The target is an isochorismatase-like domain-containing protein.

Target sequence: MLKLNPKTTALVLIDLQEGILPFAQAPHNAYDVITRSAKLAERFREAQSTVVLVRVGWSPDFTDALRQPVDAAHGGAALPENWWNFPAALGVQPGDINVTKRQWGAFYGTDLELQLRRRGVDTLVLGGIATNMGVESTARNAWELGFNLIVAEDMCSTASREQHEASVNWIFPRIARVRQCDEVIAAL

Starting minibinder sequence: MKKFTLEELEAIFEMMDDFFSEFFEELFFDNDDGDDDDDELIQLFFKAYSELIKIMIELLKEYEKQ

Backbone model:
């Protein structure tokens, strides 16, 4: 049975922001991801456990974006005005940690590891958008940094079921324990 | 004021998600940019999507109270 120490476990939610929600198409709908994430975040706050909210974005001129030549480049369209907003349902609190990243991985070039280490965190519960991009990149980094990792699979989504299942079935079991939101709630 | 049913909102999201998939491909793989009409459409889509998310979450909370 999953058992978590609230004092050393942090919740890390990747890119649950208004500009990212449409990218969560499958297998879990954006509203289910937000609802489950809000429920788990409330449980973590009640337990006085660390809650981290990660956002992704760039300057209007995109000078801080990764722009190396690739086969599937994204265009230079301006970010929507609501790109950065947290959905109200997440219930963001002043005590939550906010991290801004400029690429898939949440650790690279951010204070995420510093925040976690200084709070004595050794275990992460991870969810967010997109399963096989920012979530997986962060999961791989967390594992290599030596964190115990739980991926809450039903709090993740991406462009297709196939992309999600590739991560959940072939990557995450090798670097994490894959669980559901309600199993994590019960473990605190 | 009107209340959406769960089925109505689900259908709306399917249409919005289908539109986003088509628009996303045009927006992010086509390097023809600088069209002001596209920027306005993008803004409208993202604002509408967020409002619909809010409505759906409120409806789901009401169903759980049953």

All structures and binding outcomes described here were predicted by computation, and none was measured.

The first design made three changes to the starting binder: F13H, F46Y and I57V. Its predicted affinity improved. In the binder's first helix, H13 kept the phenylalanine's contact with target Y31 and also reached N29. In the second helix, Y46 preserved the packing against target G19, P22 and P80, while the shorter V57 added Y31 to its contacts with I34 and A89. Binder L60 also settled against Y31, although binder S21 and S50 lost hydrogen bonds to target Q25 and E18, respectively. Fuller burial of the Y31 ring may explain the gain, but no single change could be credited. This design became the reference, the best so far and the basis for further changes.

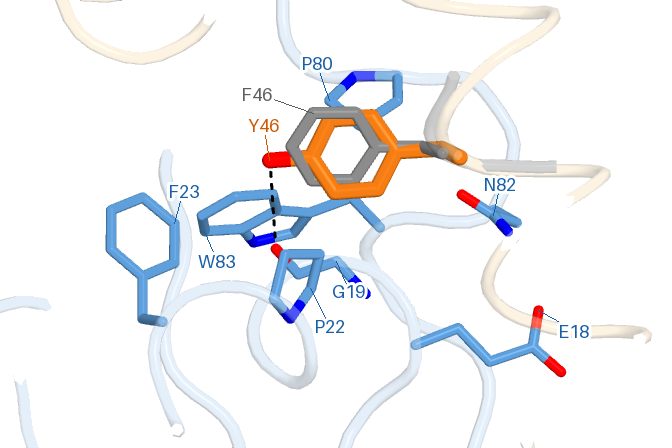
F46Y among target E18, G19, P22, F23, P80, N82 and W83, with the old side chain gray, the new one orange and target residues blue. Here and below, any dashes link polar atoms that lie close in one sampled model; some don't hold up in repeat predictions, and the text doesn't count them.

Adding D17S and D39Q was predicted to make the binder hold the target better. S17, in the first helix, gave up packing against target Q25 but kept the backbone hydrogen bond to it. Q39, in the second helix, only grazed target A78, where the aspartate had made no lasting contact. Binder E25 now packed against target F23, and binder Y46 against E18. Removing negative charge from a very acidic binder may have helped it approach a surface bearing E18 and E81. Both changes were carried forward in the new reference.

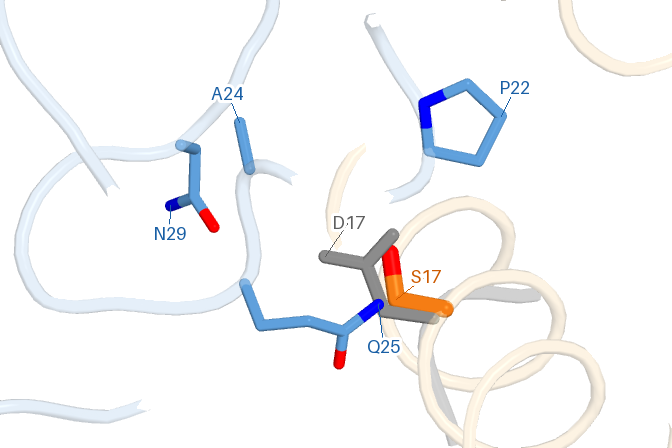
D17S beside target P22, A24, Q25 and N29.

A design with D33A, Q43R and K54T appeared, in the prediction, to bind about as strongly as the reference. Binder Q43, in the second helix, had packed on target P80 and hydrogen-bonded to the backbone of E81. Arginine merely brushed E81, forming no salt bridge despite the opposite charges. Loop residue 33 stayed at the fringe near target G76, and residue 54 stayed out of contact. The reference was kept.

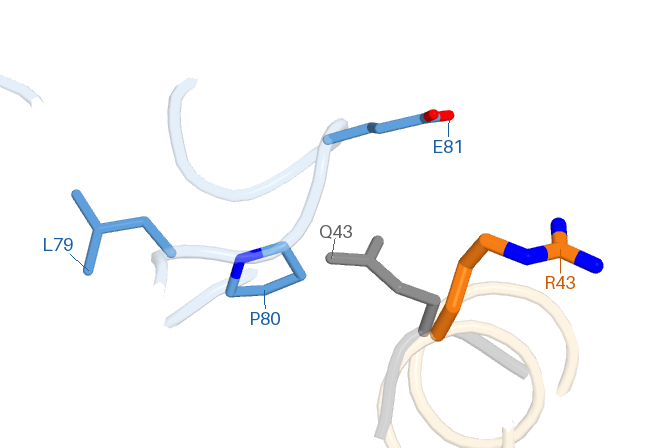
Q43R near target L79, P80 and E81.

Pairing G34N with Q43R was estimated to leave binding essentially unchanged. Neither glycine nor asparagine at loop position 34 engaged the target, and this time R43 made no steady contact at all. Binder F28 shifted from target F23 to A77. The glutamine's grip on P80 and E81 therefore seemed dispensable.

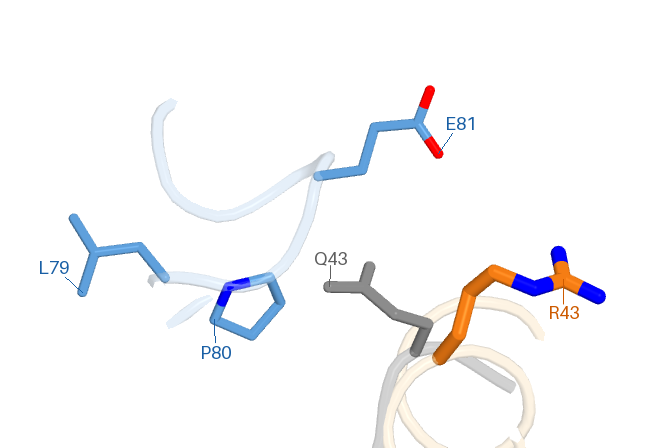
Q43R with target L79, P80 and E81.

With Y46R and Y49F, both in the second helix, the modelled complex was far less stable than the reference. Y46 had lain against target E18, G19, P22 and P80, with hydrogen bonds to the G19 backbone and to N82. R46 packed only on F23 and P80, and F49 kept target P22 but lost L21. Binder S17 and Q43 also lost their hydrogen bonds. A flexible, charged arginine is probably a poor substitute for a flat ring against glycine and proline, though the loss of the hydroxyl at 49 may have contributed. Neither change was kept.

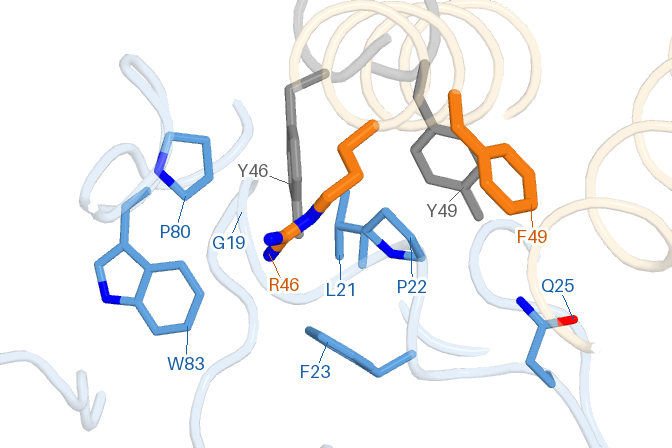
Y46R and Y49F among target G19, L21, P22, F23, Q25, P80 and W83.

Predicted affinity was retained with L6F, F23N and F28V, all in the first helix. F6 reached target Y31, which leucine had not, while binder position 23 remained out of contact. V28 barely met target A77, giving up the phenylalanine's packing on F23 and W83 and its backbone hydrogen bond with G75. Either those contacts mattered little or the new aromatic contact offset their loss. The reference stood.

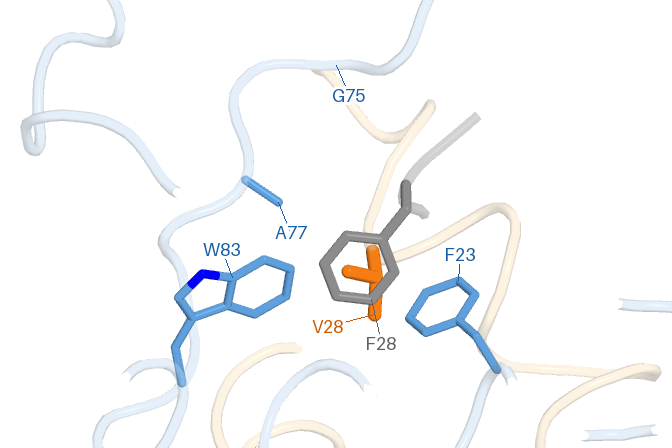
F28V near target F23, G75, A77 and W83.

The combination L6F, D38T and K54T was expected to bind no differently from the reference. F6 again packed on target Y31, and second-helix positions 38 and 54 touched the target neither before nor after. With F28 intact, the added ring still brought no gain, which argued against its having compensated in the previous design.

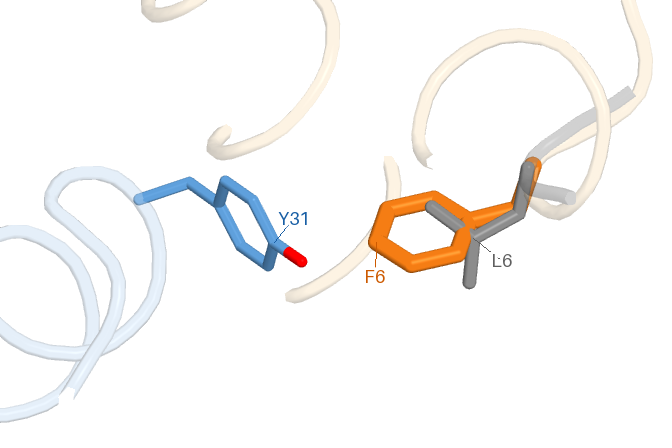
L6F beside target Y31.

A variant carrying E10K, Q43R and L60Q seemed, as modelled, to bind about as tightly as the reference. K10, in the first helix, packed on target Y31, which glutamate had only skimmed. Near the end of the second helix, Q60 gave up leucine's contact with Y31, stayed against target T35 and hydrogen-bonded to D32 and T35. R43 again lost contact. This edge of the site apparently accepted polar as well as hydrophobic partners, but the changes were not adopted.

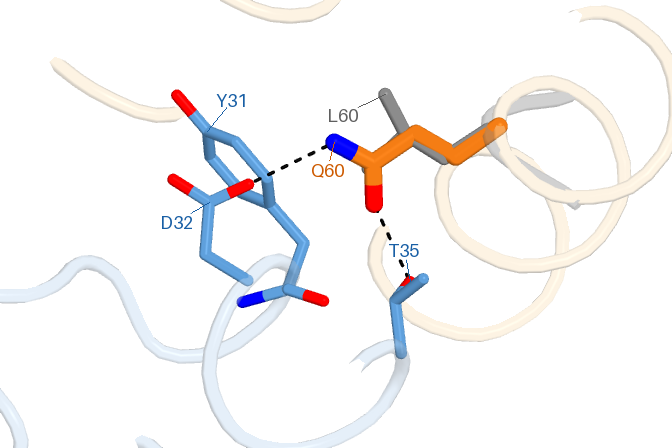
L60Q beside target Y31, D32 and T35.

The model estimated no real change in binding for S21A, K47R and K54T. Serine and alanine at binder position 21 both only grazed target Q25, as lysine and arginine at 47 did N82, and residue 54 remained clear of the target. These substitutions had little to gain or lose, and the reference was unchanged.

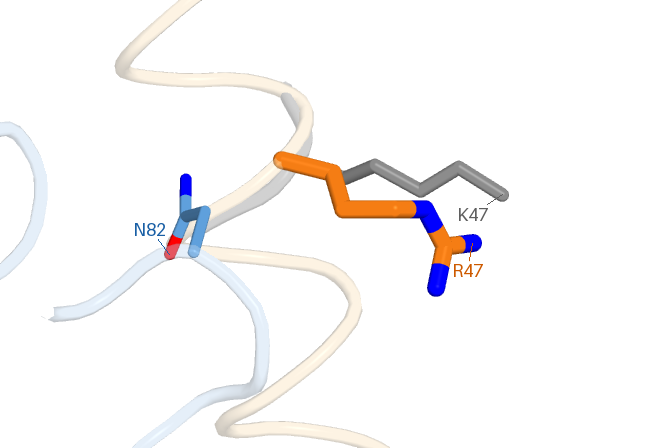
K47R near target N82.

If the binder acquired F29W and S50I, the complex was predicted to be less stable. At the end of the first helix, W29 packed on target H74 instead of F23. In the second helix, I50 kept contact with target E18 and reached P22, but could not make serine's hydrogen bond to N82. Binder S17 and Q43 lost their hydrogen bonds, and although Y49 gained one to target Q25, binder E51 came close to the like-charged E18. The extra bulk at one or both positions may have pushed the binder into a poorer fit. The pair was discarded.

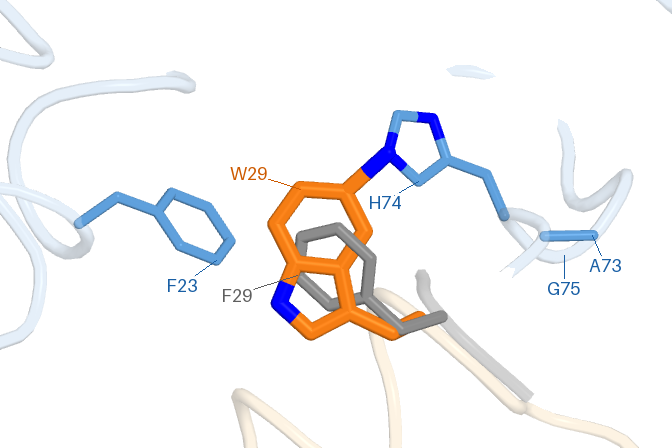
F29W near target F23, A73, H74 and G75.

With only Q43R and K54T, computed affinity stayed near that of the reference. R43 once more traded the glutamine's contacts for a glancing touch on target E81, and T54 made none. Binder E25 and F29 slipped off target F23, suggesting that their packing there contributed little.

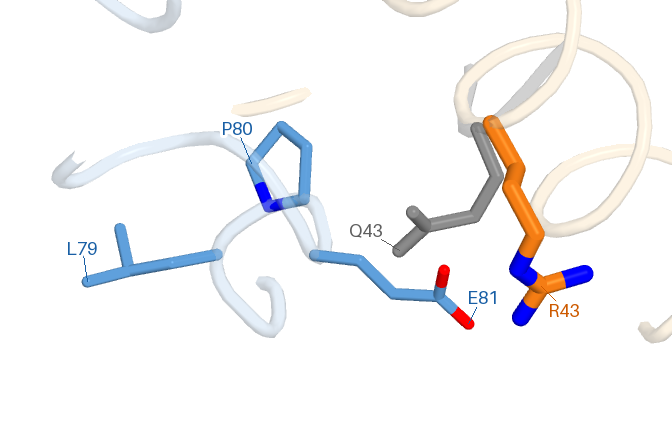
Q43R alongside target L79, P80 and E81.

K47R together with S50A was predicted to make the binder neither better nor worse. R47 stayed at the margin of target N82, while A50 kept the packing on E18 without the hydrogen bond to N82. Binder Y46 also lost its contact with E18 and its bond to the G19 backbone. The serine hydroxyl thus appeared unnecessary, so if position 50 caused the earlier decline, isoleucine's size and branching were the likelier reason. The reference was retained.

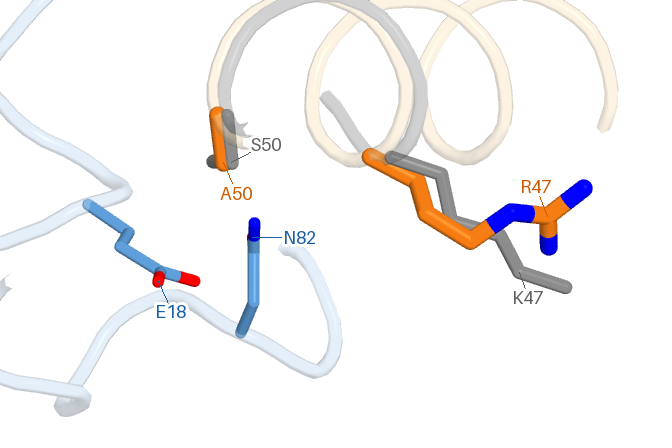
S50A and K47R beside target E18 and N82.

The D35S and K54T variant appeared in the model to bind about as well as the reference. Neither loop position 35 nor helix position 54 contacted the target with either side chain. Removing an acid and a base away from the interface offered no advantage.

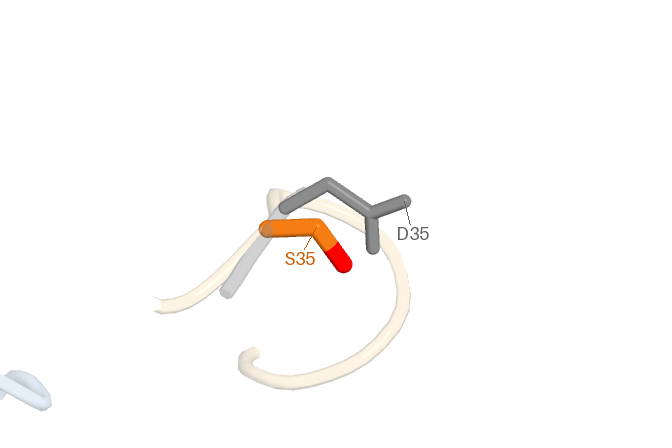
D35S, with no target residue close enough to be drawn.

By the model's estimate, K3P and D30G did not appreciably alter binding. Residue 3, near the binder's N terminus, stayed off the target, and G30 lost the loop aspartate's faint contact with target A73 through G76. Binder E25, F28 and F29 all left target F23 as binder F24 moved onto it. That ring apparently accepted several arrangements of neighbors, and the reference stayed in place.

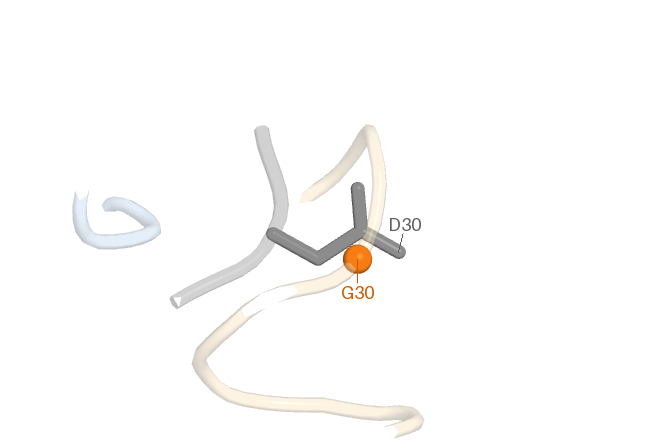
D30G, with no target residue near enough to be shown.

Given F20I and Y49V, the complex was expected to be far less stable. In the reference, F20 from the first helix packed on target P22 and F23, and Y49 from the second packed on L21 and P22. The variant could not be placed on the target with confidence, so its contacts could not be read. Aromatic rings stack well against proline, and the smaller, branched replacements probably failed to cover P22, although the effects of the two changes could not be separated. Both were rejected.

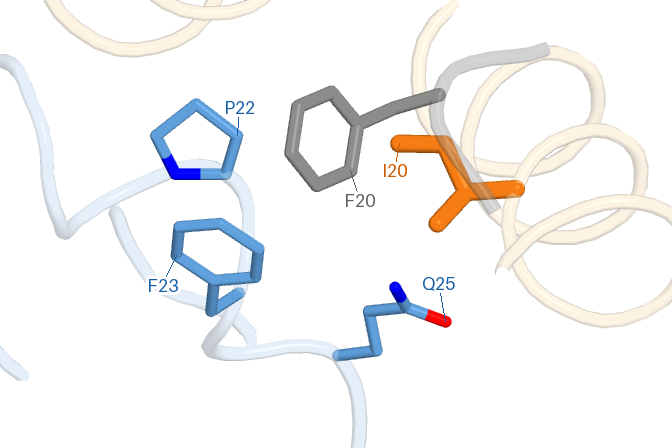
F20I near target P22, F23 and Q25.

Predicted affinity held level with F28L and F29Y. L28 only brushed target A73 and H74, losing the contacts with F23, W83 and G75, and Y29 no longer touched F23. As with F28V, the end of the first helix seemed able to loosen without penalty. The reference was not replaced.

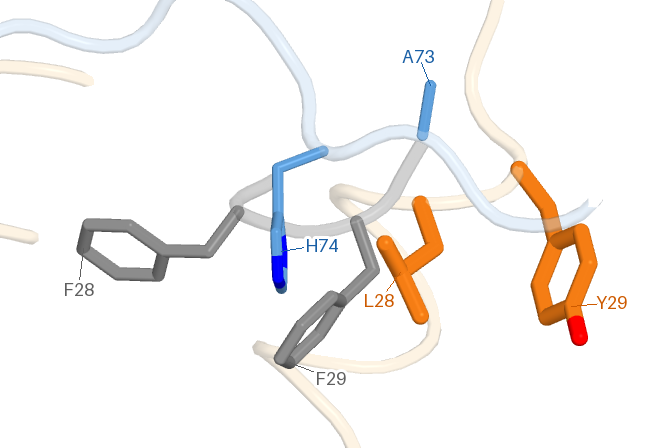
F28L and F29Y near target A73 and H74, with the old binder laid onto the new pose.

D36P, K47R and K54T together were predicted to make no clear difference to binding. Proline, often tolerated at the start of a helix, remained out of contact at position 36, as did T54, and R47 again just touched target N82. The loss of binder F28's backbone bond to target G75 and of Y46's packing on E18 carried no evident cost.

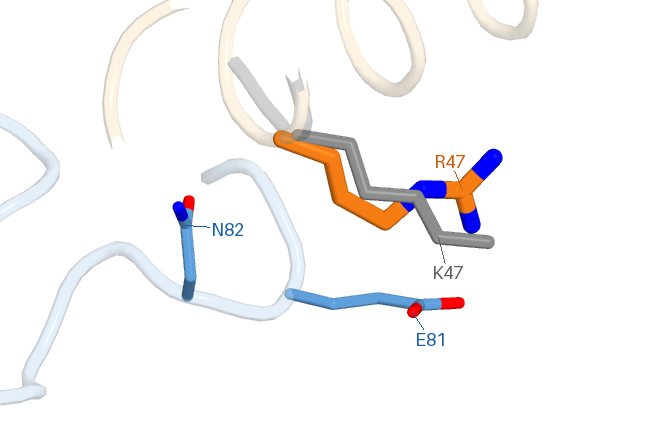
K47R near target E81 and N82.

The best design overall was the second, which carried F13H, D17S, D39Q, F46Y and I57V. It was predicted to bind better than the starting sequence, with a confidently modelled interface.

Final sequence: MKKFTLEELEAIHEMMSDFFSEFFEELFFDNDDGDDDDQELIQLFYKAYSELIKIMVELLKEYEKQ

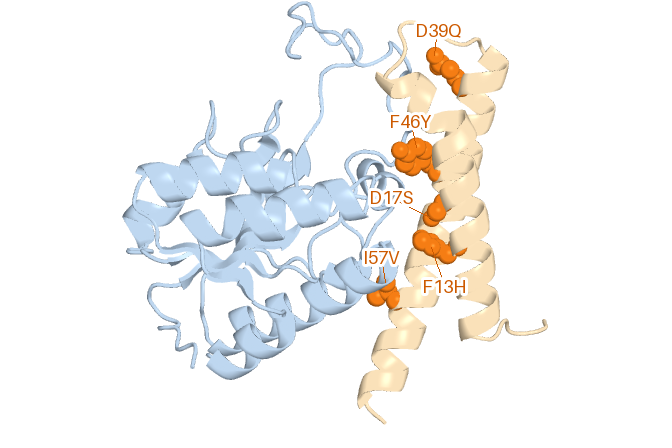
The final complex, with the target pale blue, the binder pale orange and the side chains that differ from the start as orange spheres.

For this target, the predictions favored aromatic rings at binder positions 20, 46 and 49, gathered around target P22 and its neighbors G19, L21, F23 and P80. Both large losses came from paired changes within this group, so its importance was clearer than that of any one member. They also favored covering a second patch, around target Y31, I34 and T35, with H13 and the hydrophobic I53, M56, V57 and L60, although glutamine was tolerated at 60. Position 50, against target E18, suited a small serine or alanine, and the best design had neutral residues in place of the aspartates at 17 and 39.

Positions 28, 43, 47 and 54 and the loop sites tested accepted substitutions without benefit. The combinations to avoid, by these predictions, were arginine at 46 with phenylalanine at 49, smaller aliphatic residues at both 20 and 49, and added bulk at both 29 and 50.